The site on this plasmid stabilization protein poses a problem of mixed chemistry. Nonpolar side chains from helices and strands lie among acidic and basic ones, so a binder has to cover the greasy surface without stripping water from charges it cannot pair.

The target sequence is: MKYRLVYTHRAIRDIDALELKVKQRIGKTLLRYESDPLKYAEPLKQSELGSYRFRIGDYRVIFDLEGVQIVVLRVGHRREIYKR

The binder is a 121-residue nanobody (VHH), which starts as: ELQLVESGGGLVQAGGSLTVSCAASGSTSNIYLMGWSRQAPGKERELVAEILRNRSTSYADTVKGRFTISRDNAKNTLYLQMNSLKPEDTAMYYCAAVEEPSPSLLYIRYWGQGTQVTVSG

Backbone model:
Amino acid sequence: MKYRLVYTHRAIRDIDALELKVKQRIGKTLLRYESDPLKYAEPLKQSELGSYRFRIGDYRVIFDLEGVQIVVLRVGHRREIYKR
Amino acid sequence: ELQLVESGGGLVQAGGSLTVSCAASGSTSNIYLMGWSRQAPGKERELVAEILRNRSTSYADTVKGRFTISRDNAKNTLYLQMNSLKPEDTAMYYCAAVEEPSPSLLYIRYWGQGTQVTVSG
């Protein structure tokens, strides 16, 4: 099964706020996780943010799975991403 | 390389309507998101509306219910229909486009030169 990363309006704005080195690190890791997202994902129980999380150093990527689409909802530092 | 050219700006009375357009040319196959921002004199540029390749839309609270963004992918043209215009909508309106953010989340954001919308009354 071949998955594809897609990004919401909010995810794009989250990514825009990241420093260049952080974008590069997260992007490189997301490309690796894309091939088998459930292998690397943690389920989020009762979270309004989304269904799953990737951990990438101090950063988090919150996403839903919709068929073969990895729908990225939020991207941010672990200390900030759970705040509104 | 991607180029964005806005058109359709002008002078309109309060309560009126106007449609602005943005034609994209060049390397248009990687466009993931297009949108409109505006800048009034002495103010910072603010986001007005965005539309994703899958046609999902997002609007600033100040324009919801009055403005409609749409996209003609065959013509690579973005539209903003502005209804119930107010003097505070007076601004230079800029088209923007964002390339698909994969593979490394690095992408280029392109801007047009802007088209002036002036709402009198």

Nothing here is measured in a laboratory: structures and outcomes alike are computed predictions. Numbering runs sequentially along each chain rather than by an antibody scheme, and residues belong to the binder unless marked as the target's. Each trial modifies the reference, meaning the best design so far, and is compared with it. The first reference is the starting design, which cannot be placed reliably on the target.

Trial 1 makes the substitution Y107Q in CDR3, the third binding loop, where the tyrosine has no established partner. The prediction is essentially unchanged, and the reference stays. Glutamine has no dependable contacts either, so the tie between a ring and a flexible amide says little about what this position needs.

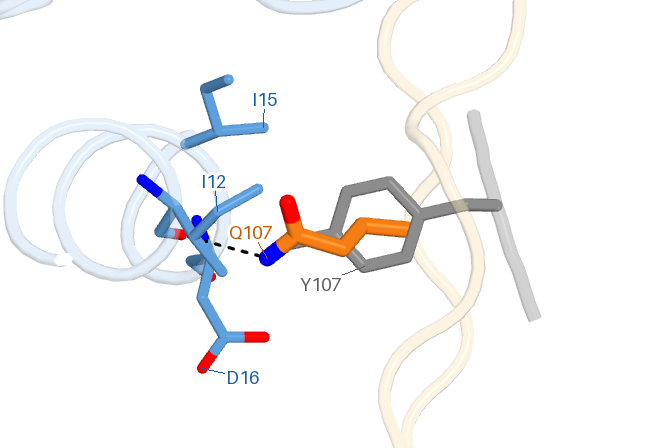
Y107Q is shown with the old side chain in gray, the new one in orange, and target I12, I15 and D16 in blue. Each close-up shows one of several predicted models, with close polar atoms joined by dashes; the text counts only contacts that most of the models share.

Trial 2 tries S104D, replacing a small CDR3 hydroxyl whose contacts are unknown. The result is a predicted loss. Aspartate adds a charge that is costly to take out of water, but with the binder's placement unresolved, that explanation is only a possibility.

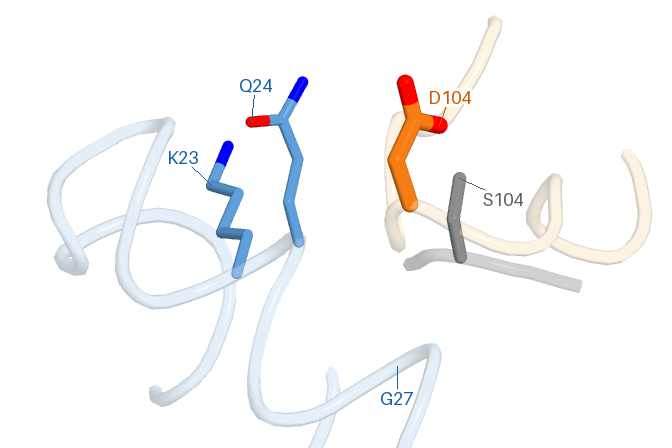
S104D appears with target K23, Q24 and G27.

In trial 3, R109H exchanges a long, positively charged CDR3 side chain, with no assignable partner, for a shorter and mostly neutral ring. The calculation disfavors it. No trustworthy contacts emerge for histidine, though the arginine's reach or charge may be what is missed.

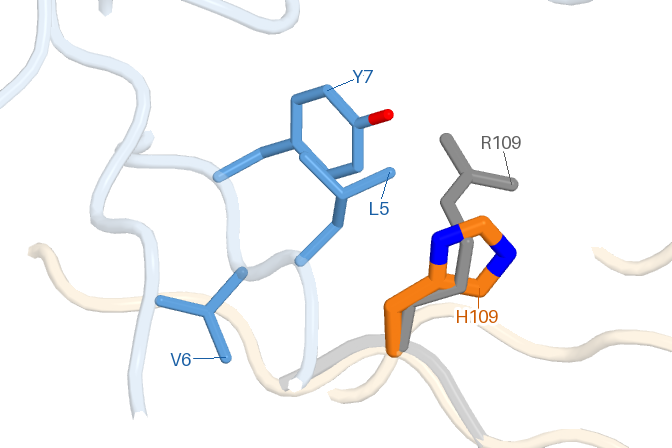
R109H is drawn with target L5, V6 and Y7, the old binder laid onto the new pose.

Trial 4 returns to the unplaced CDR3 tyrosine with Y107E. A predicted loss follows, and the complex remains uncertain. Glutamate is close in shape to the glutamine that made no difference, which suggests that negative charge is the liability.

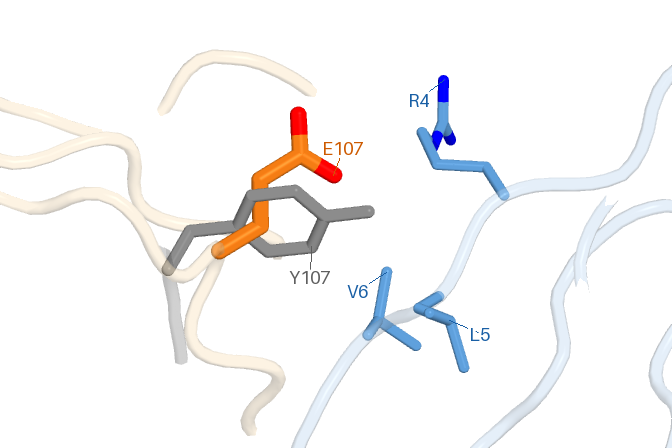
Y107E is shown with target R4, L5 and V6, the old binder overlaid on the new pose.

Trial 5 tests R109Y, putting a large aromatic side chain in place of the arginine, whose partners are still undefined. This is disfavored by the calculation and yields no reliable interface. Two different rings now fare worse than arginine, consistent with a preference for a flexible, positive side chain.

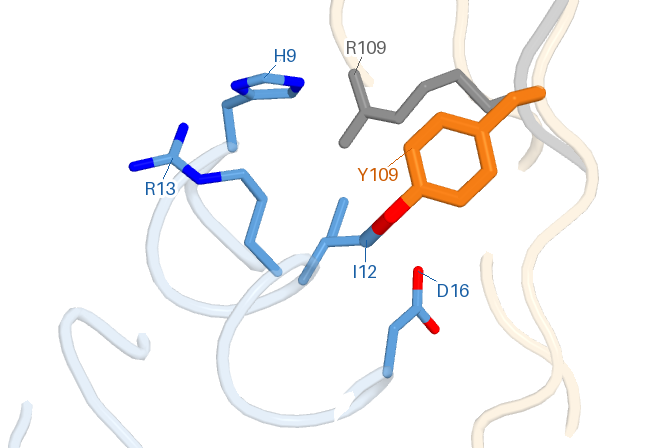
R109Y appears with target H9, I12, R13 and D16, the old binder superposed on the new pose.

Trial 6 moves to CDR1 with Y32D, at another tyrosine without known contacts. The calculation returns a loss. The substitution removes a ring and adds a charge at once, and the uncertain structure cannot tell which matters.

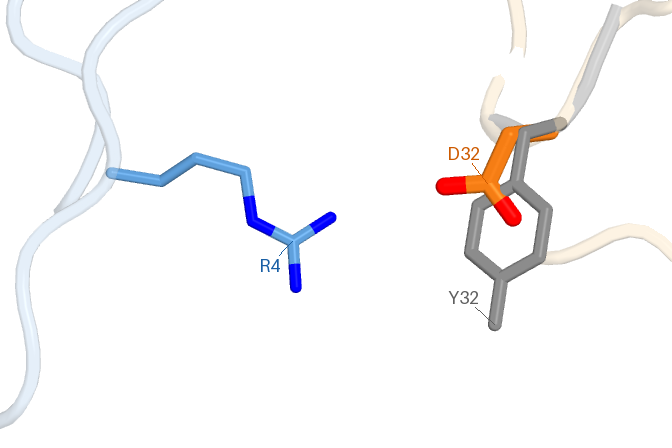
Y32D is drawn with target R4, the old binder laid onto the new pose.

Trial 7 makes Y32F, taking only the hydroxyl from that same unplaced tyrosine. It too is a predicted loss. No dependable contacts explain it, but keeping the ring appears insufficient, and an uncharged polar group may be useful here.

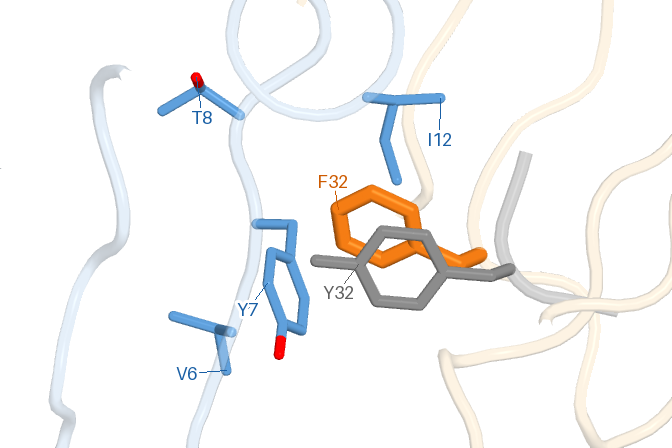
Y32F is shown with target V6, Y7, T8 and I12.

Trial 8 combines Y32G, L52V and Y107D, one in each CDR, at positions with no settled partners. The set is disfavored by the calculation, and its docking stays unclear. All three side chains shrink, which may remove packing surface, and the acid at 107 echoes Y107E, but the blame cannot be divided.

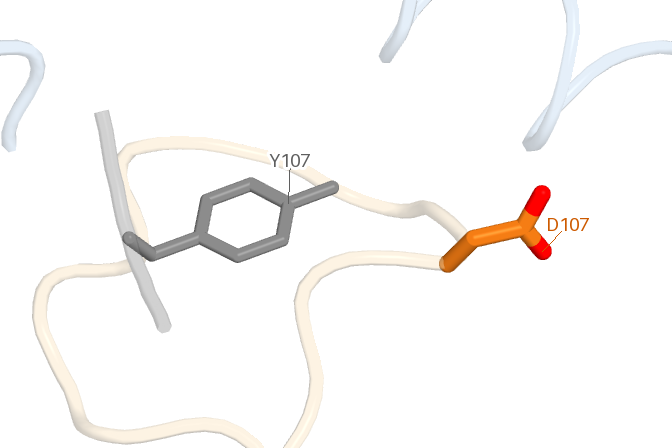
Y107D is shown with the old binder laid onto the new pose and no target residue close enough to draw.

Trial 9 alters CDR2 through E50D, S56G and T57D, where none of the original residues has a defined contact. Together they give a predicted loss. The loop gains negative charge and backbone freedom, though there is no credible interface to connect either with the result.

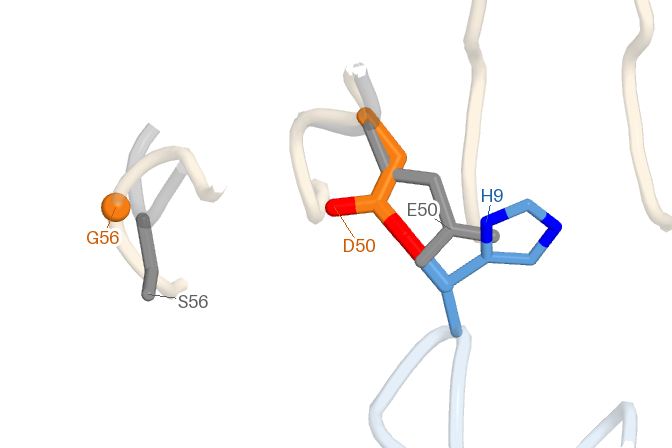
E50D and S56G appear with target H9, the old binder overlaid on the new pose.

Trial 10 brings together L33M in CDR1, S56K in CDR2 and L105T in CDR3, again with no known contacts beforehand. The calculation disfavors the combination and leaves its placement in doubt. Trading leucine for the smaller, more polar threonine could cost hydrophobic surface, although either companion could be responsible.

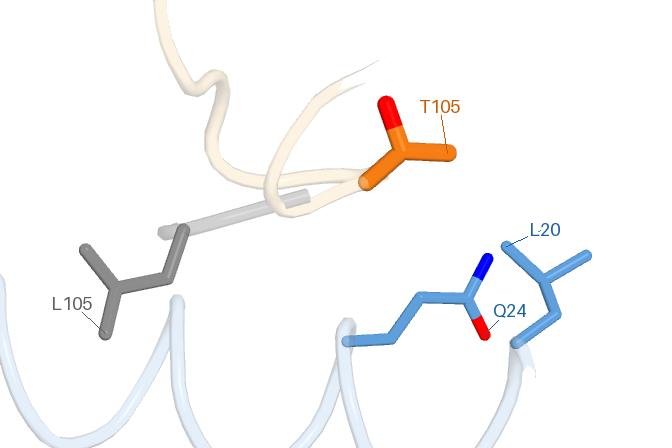
L105T is drawn with target L20 and Q24, the old binder superposed on the new pose.

Trial 11 applies P103W, L106S and Y107T to a stretch of CDR3 with no established footing on the target. The outcome is a predicted loss. Removing a proline and redistributing bulk may reshape the loop, but the modelled complex is too uncertain to confirm that.

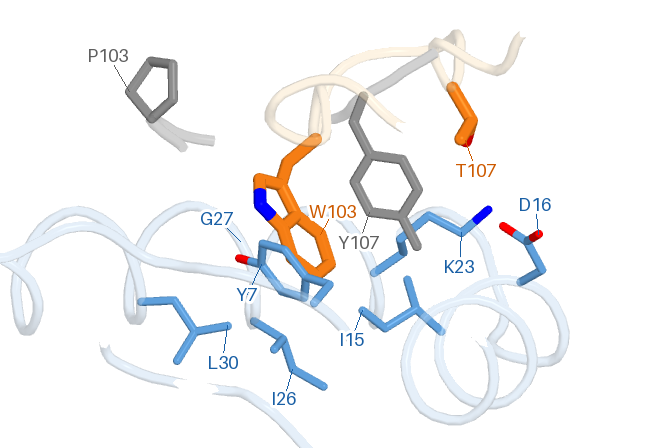
P103W and Y107T are shown with target residues including Y7, I15, K23 and I26, the old binder laid onto the new pose.

In trial 12, P101I, P103R and R109Y replace both CDR3 prolines and the arginine, all without assigned partners. The calculation again shows a loss, with no reliable new contacts. R109Y is already disfavored alone, so this cannot establish whether the prolines' stiffness matters.

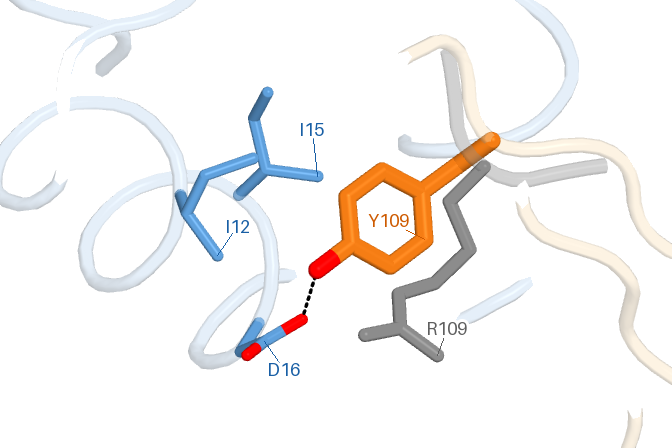
R109Y appears with target I12, I15 and D16, the old binder overlaid on the new pose.

Trial 13 joins Y32F in CDR1 to S102N and Y107A in CDR3, whose earlier contacts are likewise unknown. A loss is predicted, and the binder still finds no definite position. Y32F alone also loses, leaving the effects of the other two unresolved.

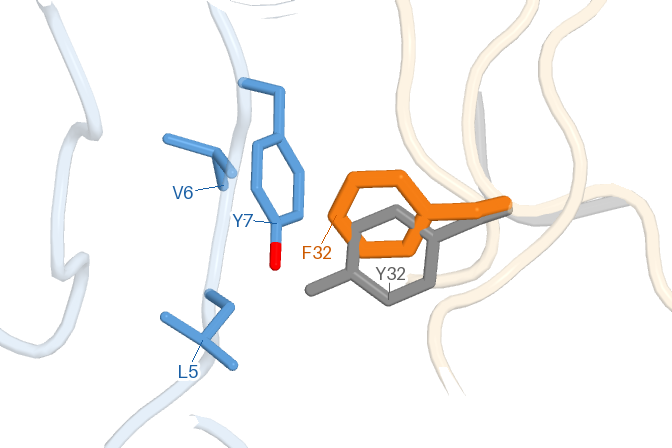
Y32F is drawn with target L5, V6 and Y7, the old binder superposed on the new pose.

Trial 14 makes S102M, L106V and R109N, at CDR3 positions with no identifiable partners. The calculation disfavors them, and no dependable contacts account for it. The result fits the other losses on removing R109, although that substitution is not isolated here.

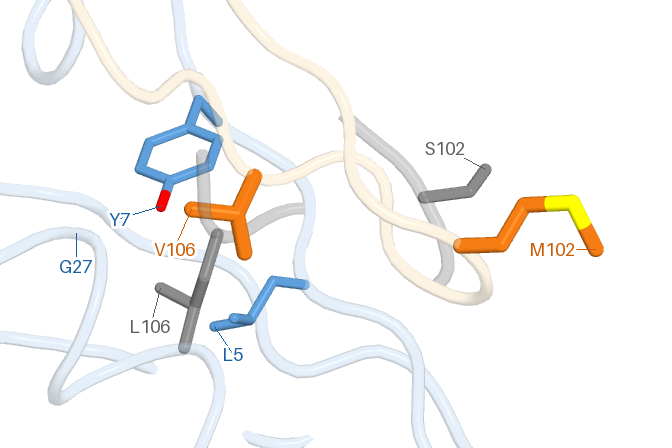
L106V and S102M are shown with target L5, Y7 and G27, the old binder laid onto the new pose.

Trial 15 combines Y32N in CDR1 with E100L and Y107F in CDR3, replacing residues with no defined contacts in the starting design. The result is a large predicted gain, and this variant becomes the reference, carrying all three substitutions forward. The binder now has a credible placement. N32 packs against target Y7 and hydrogen-bonds to its backbone, F107 lies against target Y7, I12 and I15, and L100 only grazes target L5.

Phenylalanine plausibly suits this nonpolar patch between strand and helix because it offers a ring with no hydroxyl to bury. Asparagine supplies a neutral hydrogen-bonding side chain, which the aspartate, phenylalanine and glycine tried at 32 all lack. E100L may help mainly by removing a charge. None of the three is tested alone, so the credit belongs to the set.

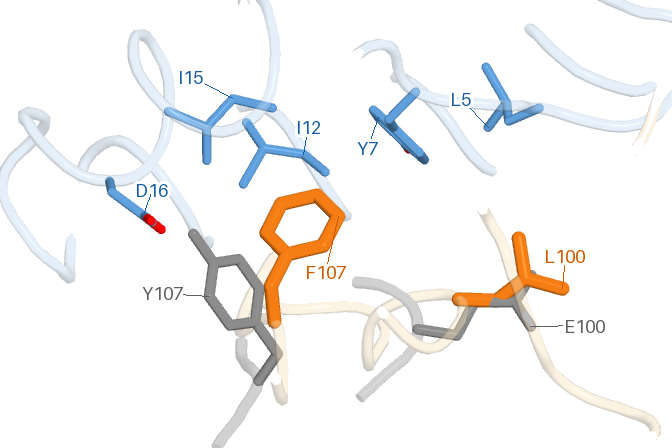
Y107F and E100L appear with target L5, Y7, I12, I15 and D16.

Trial 16 makes L52T, P103N and S104W. In the reference, L52 in CDR2 rests against target V6 and T8, while in CDR3 P103 meets target L31 and S104 brushes target K23 and Q24. The calculation strongly disfavors the set. The binder can no longer be placed with confidence, so no new contacts can be assigned. Two nonpolar contact residues turn polar and a very bulky ring replaces a serine beside the target helix, and any of these could disturb the fit.

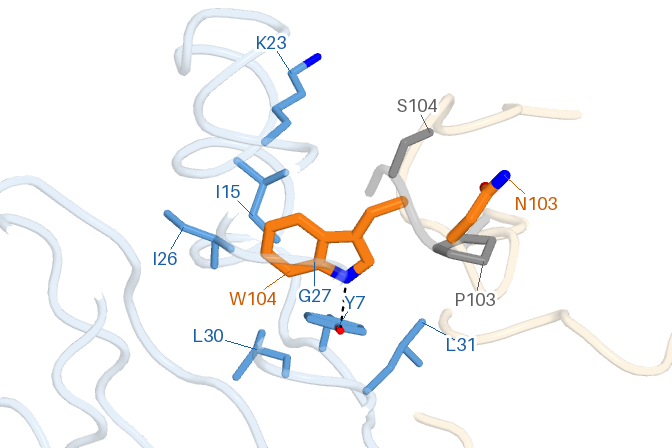
S104W and P103N are drawn with target residues including K23, I26, G27, L30 and L31.

Trial 17 tests L105F in CDR3, where leucine nestles among target Y7, I15, K23, I26 and G27. The predicted loss is large, and leucine stays. Phenylalanine keeps those neighbors and also reaches target L30, while binder L100 picks up a contact with target Y7, so the contacts alone do not explain the outcome. Perhaps the rigid, flat ring fits less comfortably than a branched aliphatic chain. Touching more of the target does not guarantee a better design.

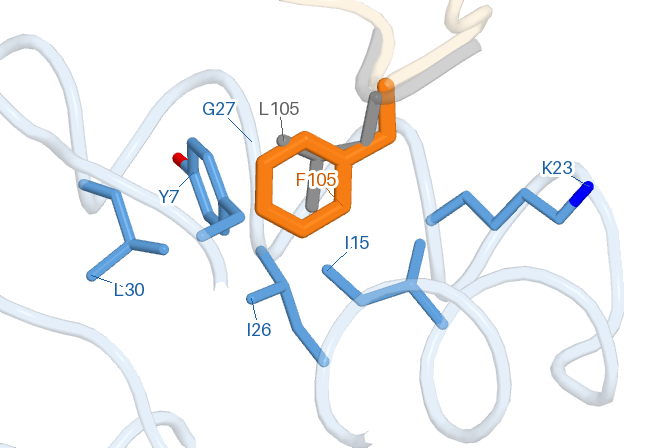
L105F is shown with target Y7, I15, K23, I26, G27 and L30.

Trial 18 makes E50Y in CDR2, where glutamate lies against target H9 and hydrogen-bonds to its backbone. The substitution is favored by the calculation and joins the reference. Tyrosine makes the same kinds of contact with the same residue, so no new partner explains the gain. A likely reason is that it keeps the hydrogen bond without the cost of partly burying a carboxylate, and its ring may cover the histidine better.

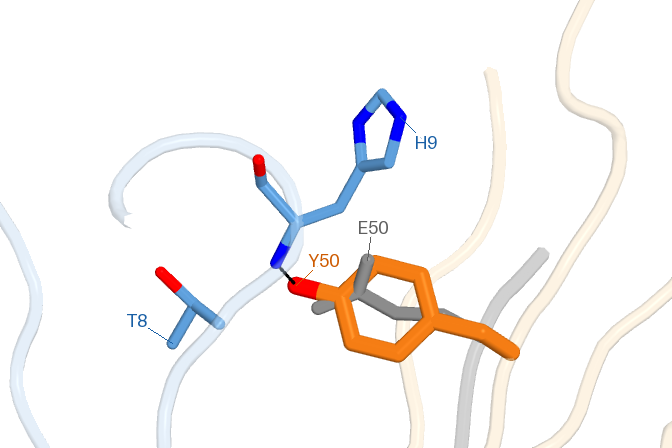
E50Y appears with target T8 and H9.

Trial 19 tries F107R, at the CDR3 ring that contacts target Y7, I12 and I15. A large predicted loss results, and the reference keeps phenylalanine. With arginine, the binder's placement becomes unreliable, probably because a charged group is a poor match for that nonpolar patch. This single substitution supports the importance of F107 in the present interface, though it does not reveal its share of the gain in trial 15.

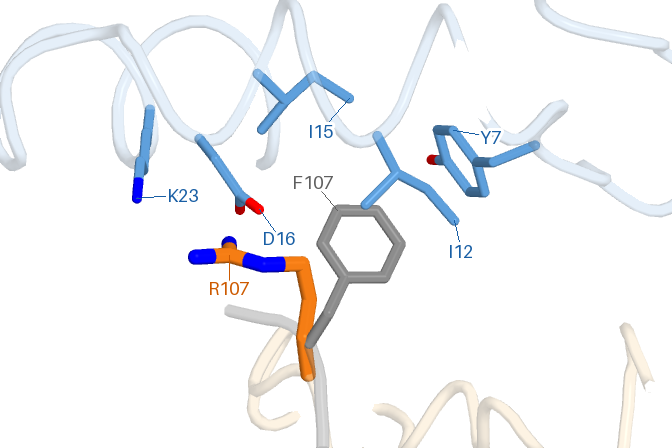
F107R is drawn with target Y7, I12, I15, D16 and K23, the variant laid onto the earlier design's pose.

The best design overall comes from trial 18 and carries Y32N, E50Y, E100L and Y107F. It shows a large predicted gain over the start and has a confidently modelled interface.

Its sequence is: ELQLVESGGGLVQAGGSLTVSCAASGSTSNINLMGWSRQAPGKERELVAYILRNRSTSYADTVKGRFTISRDNAKNTLYLQMNSLKPEDTAMYYCAAVELPSPSLLFIRYWGQGTQVTVSG

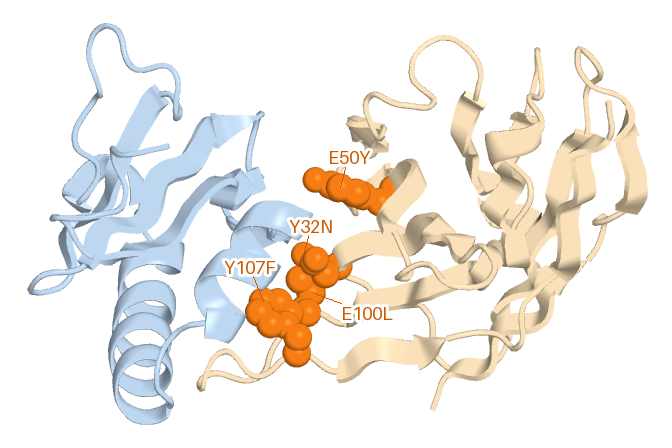
The whole final complex shows the target in pale blue and the binder in pale orange, with side chains that differ from the start as orange spheres.

For this target, the predictions favor a closely fitted nonpolar core supplied by CDR3. That means phenylalanine at 107 against target Y7, I12 and I15, and leucine at 105 between target Y7, I15 and the helix bearing K23, I26 and G27. V98, P101 and P103 extend the packing to target I12, Y7 and L31, respectively. Beside this core, they favor neutral side chains that both pack and hydrogen-bond to the target backbone: tyrosine at 50 for target H9 and, on less direct evidence, asparagine at 32 for target Y7.

Around these, L33 and framework L47 also contact target H9, L52 covers target V6 and T8, and N54 hydrogen-bonds to target E66, although none is tested alone. R109 forms a salt bridge with target D16 in the final model, which may explain why every variant lacking it is disfavored. The predictions argue for keeping that arginine and the small serine at 104, and for avoiding either charge at 107, aspartate at 32 or 104, phenylalanine at 32, and the extra bulk of phenylalanine at 105.